Designing a minibinder against Escherichia coli HypC

The target is the hydrogenase maturation factor HypC from Escherichia coli: CIGVPGQIRTIDGNQAKVDVCGIQRDVDLTLVGSCDENGQPRVGQWVLVHVGFAMSVINEAEARDTLDALQNMFDVEPDVGALLYGEEK

The starting design is a minibinder of 93 residues: SPEADANLTPAELKQAMKDLKKEHKETAKFFNSLGPEDYFPKEDVRELKKDQKMILKILNAPKLWSRVMLRYLRHNVNFALKLAAMILKARAQ

A model of the two together, with the target as the first chain:
């Protein structure tokens, strides 16, 4: 699946539980780090999740905008949008 | 930023999408050359190749183009470039 926004719920080392559209996923934080630049754990922050990794940290407004754009893609091009959901397994 | 992306004219958005398509095609060529044993577990490589195909489909569908989609796809292409660079660096050792 391509990157999908999710909110970090818990962190254990470099592993996180991330809420992706109501489904909790195991996500590796190695590429973004488990703490931000101020040393604060990333719990509550939003990330783009791709192939089990957090690709980048995004803010809540960007996450909402992205989820809206992905929904529009599904509505306008269902065959393309179905690729997004079919990759969750 | 969302505000900076919101300031693109339609012509600028179209050009940015075309530029991103070119960059994506180069990245996709690299990932299409990878075997199952390269850098990632076999299943992750297959998923990444599917993602490259999906990204290209979006880049070929102008009705899906928006400032938000451009930013979203840039995240995906930049991530793929980072992975390609890491794989090439590991192989050069």
């Amino acid at each position: 699946c391509i990157g999908v926004p999710g909110q970090i719920r818990t962190i254990d080392g470099n592993q996180a539980k991330v809420d992706v559209c109501g489904i909790q996923r195991d996500v590796d934080l190695t590429l973004v780090g488990s703490c931000d630049e101020n040393g604060q754990p990333r719990v509550g922050q939003w990330v783009l999740v791709h192939v089990g990794f957090a690709m980048s940290v995004i803010n809540e407004a960007e996450a909402r905008d992205t989820l809206d754009a992905l929904q529009n893609m599904f509505d306008v091009e269902p065959d393309v949008g179905a690729l997004l959901y079919g990759e969750e397994k | 930023s969302p505000e900076a992306d919101a300031n693109l004219t339609p012509a600028e958005l179209k050009q940015a999408m075309k530029d991103l398509k070119k960059e994506h095609k180069e990245t996709a060529k690299f990932f299409n050359s990878l075997g199952p044993e390269d850098y990632f577990p076999k299943e992750d490589v297959r998923e990444l190749k599917k993602d490259q195909k999906m990204i290209l489909k979006i880049l070929n569908a102008p009705k899906l183009w928006s400032r938000v989609m451009l930013r979203y796809l840039r995240h995906n292409v930049n991530f793929a470039l980072k992975l390609a660079a890491m794989i090439l660096k590991a192989r050069a050792q």

The site on HypC centres on its N-terminal Cys1, Ile2 and Gly3, together with the strand residues Leu48, His50, Phe53, Met55 and Ser56 and the loop residues Leu31 and Val51. Target helices add nonpolar surface at Leu70, Met73, Val80, Leu83 and Leu84, and negative charge at Glu62 and Asp65. All complexes here are modeled, and all binding outcomes are predictions drawn from them rather than measurements.

The binder meets this site mainly with its third and fourth helices. On helix 3, Asp51 hydrogen bonds to the target's His50 and to the backbone of Cys1 and Ile2, while Met54 lies against target Ile2, Leu83 and Leu84. On helix 4, Tyr72 and Asn76 hydrogen bond to the backbone of target Gly3, His75 bonds to target Ser56 and Glu62, and Arg71 forms salt bridges with target Glu62 and Asp65. Each variant is made from, and compared with, the current lead, which is the best design so far.

With Phe79Leu, in helix 4, predicted binding is probably reduced. The phenylalanine rests against target Leu31, His50 and Met55, whereas leucine keeps His50 and Met55 but loses Leu31. The smaller side chain may be unable to span this patch. The starting design remains the current lead.

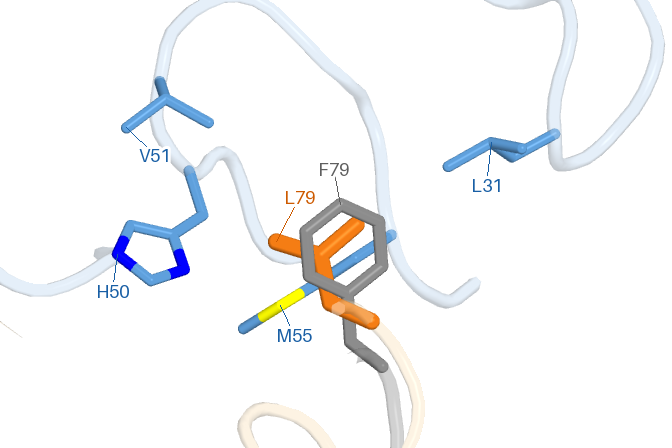
Phe79Leu is shown with the old side chain in gray, the new one in orange, and target Leu31, His50, Val51 and Met55 in blue. Here and below, any dashes link polar atoms that lie close in one sampled model; the description keeps to bonds found in a majority of the models.

The variant Glu26Arg/Met86Arg is predicted to bind better. Binder position 26, in helix 2, has no lasting contact with the target before or after. Met86, in helix 4, has none either, but Arg86 grazes target Thr30, Leu31 and Phe53. Both edits make the binder more positive, which may suit this acidic target, though neither can be credited alone. The pair is carried forward in the current lead.

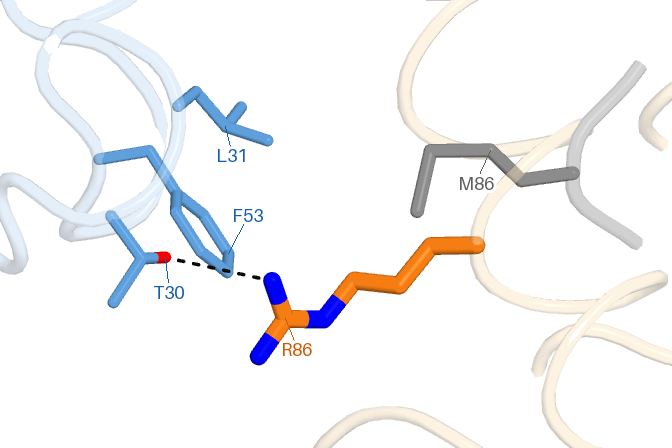
Met86Arg is shown with target Thr30, Leu31 and Phe53.

Met54Leu, in helix 3, greatly reduces predicted binding. In the current lead the methionine touches target Ile2 and Val80. Leucine keeps both and adds Glu77, Asp79 and Leu83, but elsewhere binder Phe40 loses target Phe53, and binder Asp44 and Glu47 lose target Val51. Perhaps a branched side chain seats the helix differently from flexible methionine. Touching more residues need not mean fitting better, and the edit is dropped.

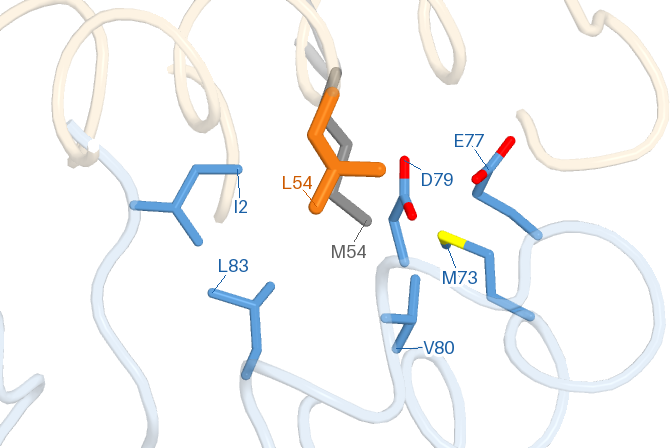
Met54Leu is shown among target Ile2, Glu77, Asp79, Val80 and Leu83.

Asp51Trp/Lys57His, both in helix 3, is predicted to bind worse. Tryptophan reaches target Val51 and Leu84 and bonds to the Leu84 backbone, but gives up the aspartate's hydrogen bonds to Cys1, Ile2 and His50. At binder position 57, a salt bridge with target Glu77 becomes a hydrogen bond, with added packing against Glu77 and Val80. Either polar loss could outweigh the new packing, and neither edit is kept.

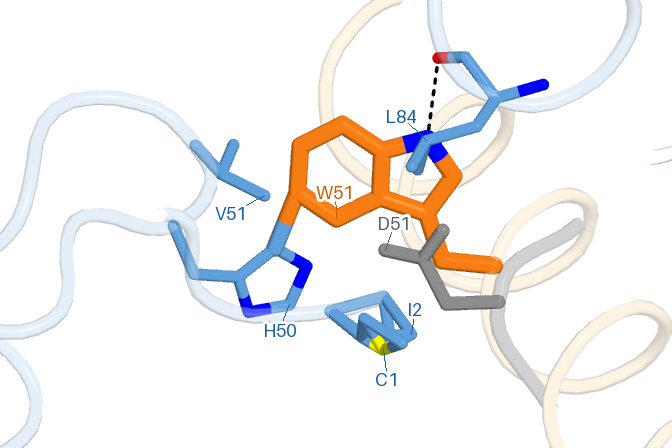
Asp51Trp is shown with target Cys1, Ile2, His50, Val51 and Leu84.

Under Met54Val, predicted binding is reduced. Valine still meets target Ile2 and trades Val80 for Leu83 and Leu84. As with leucine, binder Phe40, Asp44 and Glu47 lose their contacts with target Phe53 and Val51, which supports the idea that this position suits a long, unbranched chain. The current lead keeps Met54.

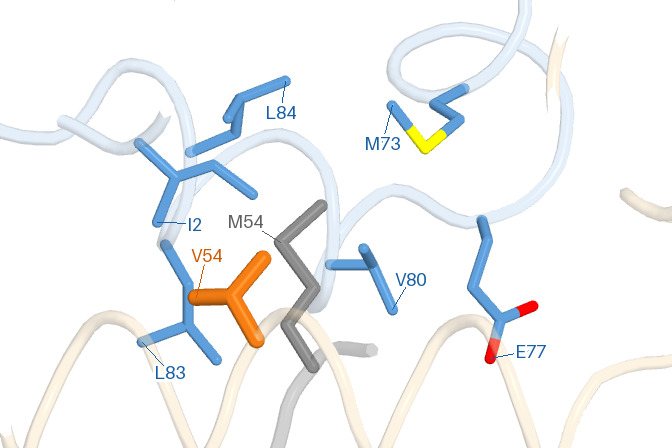
Met54Val is shown among target Ile2, Val80, Leu83 and Leu84.

The variant Pro2Ser/His75Asp is predicted to bind worse. Binder position 2, in helix 1, makes no stable target contact in either form. His75 lies against target Leu48 and Ser56 and hydrogen bonds to Ser56 and Glu62, while aspartate only brushes Leu48, Met55 and Ser56. Losing those bonds and placing a negative charge near Glu62 is the likelier cause, although the edits are not tested apart. Both are discarded.

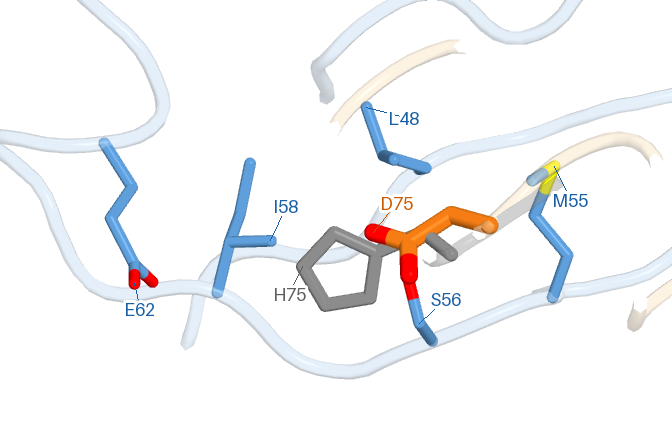
His75Asp is shown with target Leu48, Met55, Ser56, Ile58 and Glu62.

Asp51Met/Tyr72Trp reduces predicted binding. Methionine touches target Ile2 and His50 but makes none of the aspartate's hydrogen bonds. Tryptophan preserves much of the tyrosine's role, including the bond to the target's Gly3 backbone, while exchanging contact with Ile2 for Met73. The contacts point more toward binder position 51, but the bulkier ring may also matter. The current lead stands.

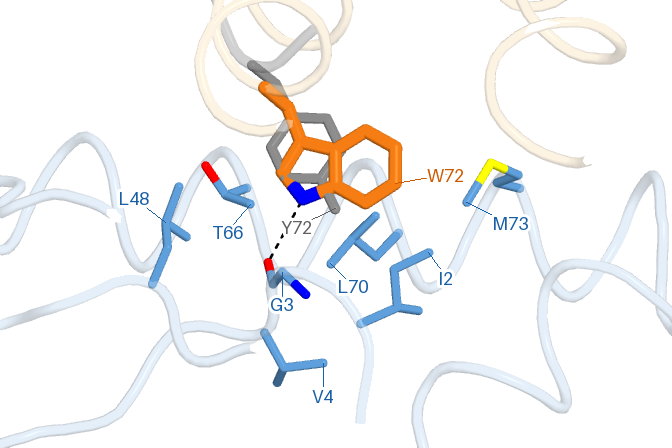
Tyr72Trp is shown with target Ile2, Gly3, Leu48, Thr66, Leu70 and Met73.

With Asp44Asn, in helix 3, the design is predicted to bind worse. Aspartate sits against target Val51, whereas asparagine holds no consistent contact, and binder Glu47 also loses Val51. The two side chains are close in size, so removing the charge appears to be no help if the packing goes with it. The edit is not kept.

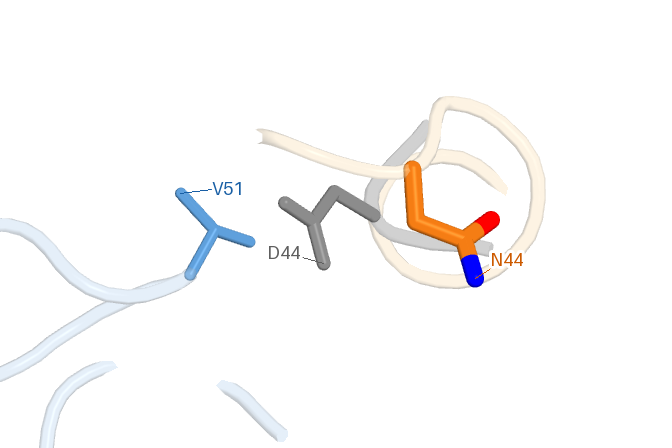
Asp44Asn is shown with target Val51.

For Asp51Leu, predicted binding is reduced. Leucine touches target Ile2 and His50, but its side chain cannot hydrogen bond. The binder shifts on the target, and its Tyr72 loses target Ile2 and Leu48. This lone edit suggests what the paired tryptophan and methionine edits leave open: polar bonds from position 51 to the target's N-terminus and His50 help hold the binder in place. The current lead is retained.

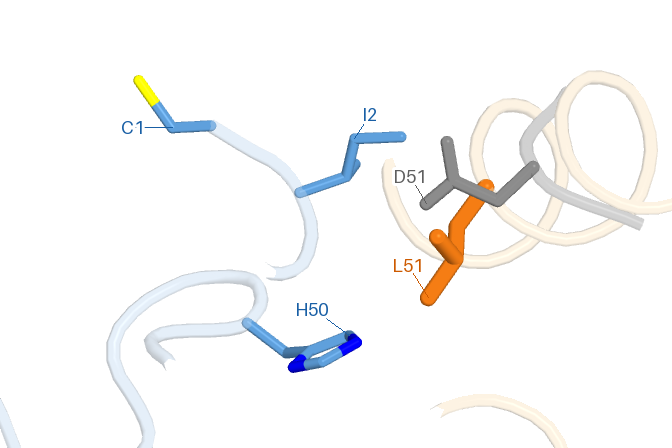
Asp51Leu is shown with target Cys1, Ile2 and His50.

His75Asn/Leu83Val, both in helix 4, is predicted to bind far worse. Asparagine keeps contact with target Leu48 but loses the histidine's bonds to Ser56 and Glu62. The binder's Leu83 leans on target Phe53, a contact the shorter valine does not sustain. Shortening both side chains plausibly loosens the helix at separate points, though each edit's share is unknown. Neither goes forward.

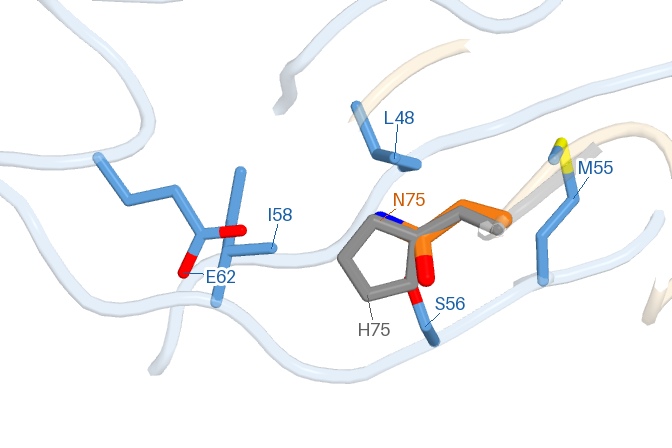
His75Asn is shown with target Leu48, Met55, Ser56, Ile58 and Glu62.

The variant Met54Asn/Tyr72His has reduced predicted binding. Asparagine leaves target Ile2 and Val80 and touches only Leu83. Histidine keeps the hydrogen bond to target Gly3 but no longer reaches Leu70. Both edits put smaller, more polar groups against nonpolar surface, which is probably a poor match, and both are dropped.

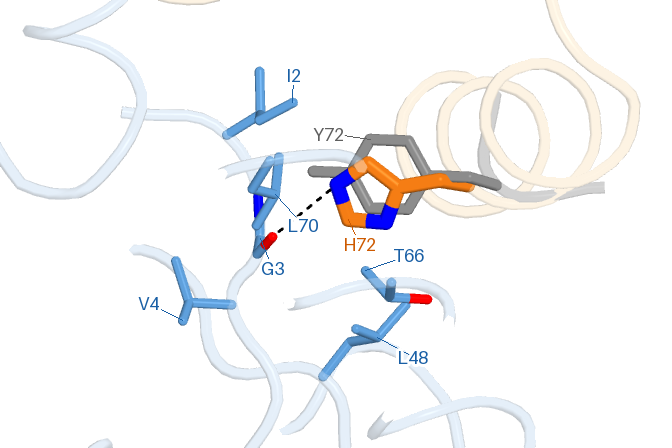
Tyr72His is shown with target Ile2, Gly3, Leu48, Thr66 and Leu70.

With Asp51Ser, predicted binding is greatly improved. Serine keeps hydrogen bonds to the target's Cys1 backbone and His50 while letting go of Ile2, and binder His75 gains contact with target Ile58. The contacts alone do not explain so large a gain. One reading is that a small, neutral hydroxyl supplies the bonds that leucine, methionine and tryptophan lack here, without the cost of burying a charge against an acidic protein. This variant becomes the current lead.

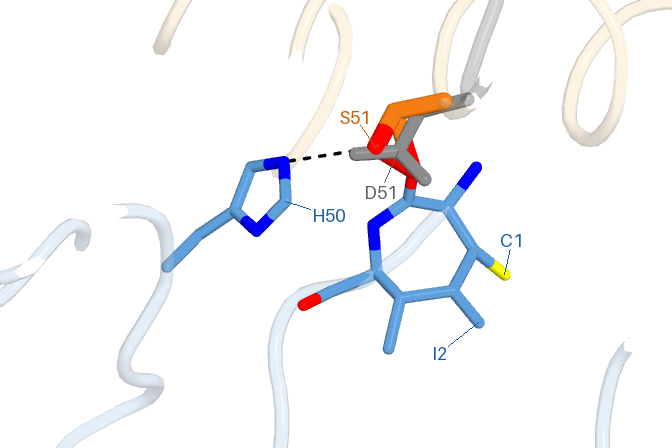
Asp51Ser is shown with target Cys1, Ile2 and His50.

Gln15Ala/Leu64Phe is predicted to bind much worse. Binder position 15, in helix 2, has no persistent target contact either way. Leu64, in the loop between helices 3 and 4, touches target Met73, and phenylalanine adds Val76 and Glu77. Meanwhile binder Ser51 loses its bond to target Cys1, and binder Phe40 and Asp44 lose target Phe53 and Val51. The larger ring may displace the binder, although an effect of Gln15Ala cannot be excluded. Neither edit is kept.

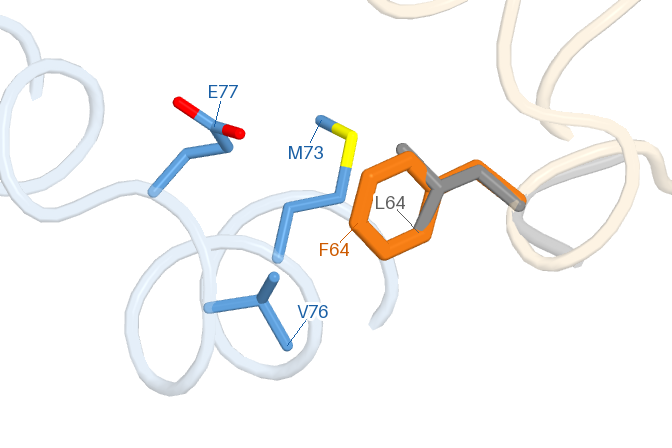
Leu64Phe is shown with target Met73, Val76 and Glu77.

Asp44Thr/Arg71Lys slightly improves predicted binding. Threonine sits against target Val51 as aspartate does, and lysine preserves the arginine's salt bridge with target Glu62. Elsewhere, binder Arg86 gains a hydrogen bond to target Thr30. Threonine's methyl group may suit a valine neighbour, but this variant cannot separate the edits. Both pass into the current lead.

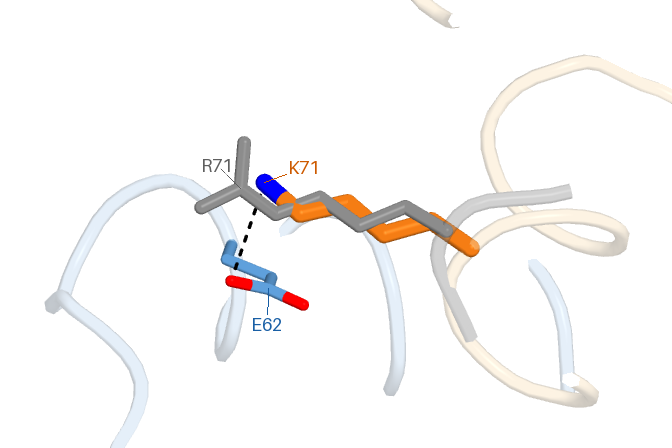
Arg71Lys is shown with target Glu62.

Val68Thr/Lys71Arg, in helix 4, leaves predicted binding essentially unchanged. Threonine resembles valine in shape and likewise rests on target Asp65, and the restored arginine pairs with target Glu62. Unless the edits offset each other, either positive residue seems to serve at binder position 71. The current lead keeps Val68 and Lys71.

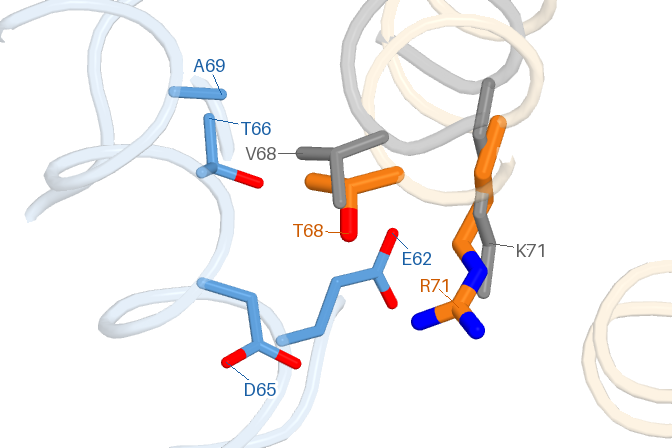
Val68Thr/Lys71Arg is shown with target Glu62, Asp65, Thr66 and Ala69.

With Thr44Asp, predicted binding is greatly reduced. The restored aspartate only skims target Val51, and hydrogen bonds are lost from binder Ser51, Lys82 and Arg86 to target Cys1, Met55 and Thr30, respectively. This reversal isolates position 44 and shows that threonine matters to the prediction, at least alongside Lys71. Since asparagine also fares poorly, packing on Val51 is a likelier reason than neutrality alone. It is unclear why this loss so exceeds the earlier gain. Thr44 stays.

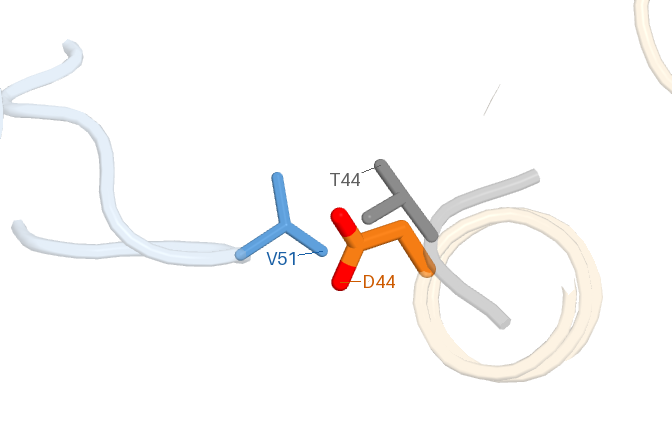
Thr44Asp is shown with target Val51.

The best design overall carries Glu26Arg/Asp44Thr/Asp51Ser/Arg71Lys/Met86Arg. It is predicted to bind far better than the starting design, and its interface is modeled with confidence.

Its sequence is: SPEADANLTPAELKQAMKDLKKEHKRTAKFFNSLGPEDYFPKETVRELKKSQKMILKILNAPKLWSRVMLKYLRHNVNFALKLAARILKARAQ

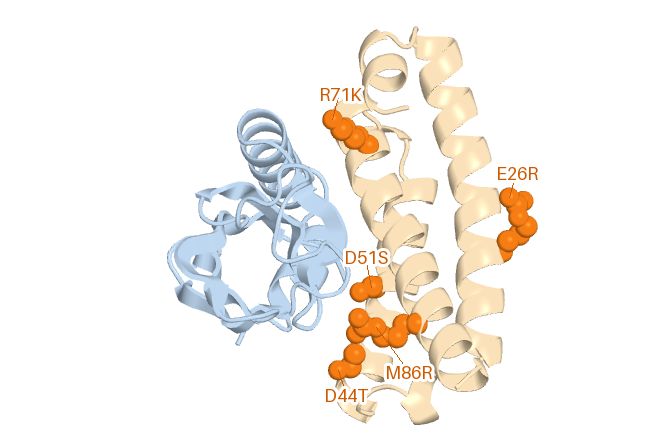
The final complex is shown with the target in pale blue, the binder in pale orange, and the side chains that differ from the start as orange spheres.

Against HypC, the predictions favor a binder that combines hydrogen bonds to the target's N-terminal backbone with well-fitted nonpolar packing around them. On helix 3, they favor a small, neutral serine at position 51 to bond with target Cys1 and His50, threonine at 44 against target Val51, and flexible methionine at 54 among target Ile2, Val80, Leu83 and Leu84.

On helix 4, they favor keeping Tyr72 at target Gly3 and Leu70, His75 at target Ser56 and Glu62, a positive residue at 71 facing target Glu62, and probably Phe79 across target Leu31, His50 and Met55. The evidence for binder positions 71, 72 and 75 comes from paired edits, and the arginines at 26 and 86 are likewise favored only as a pair.

The predictions disfavor large nonpolar residues at binder position 51, branched ones at 54, and aspartate or asparagine at 44. More tentatively, they disfavor smaller residues at 72, 75 and 83 and an aromatic ring at 64. Extra contacts at one position tend not to improve predicted binding when hydrogen bonds or packing are lost elsewhere.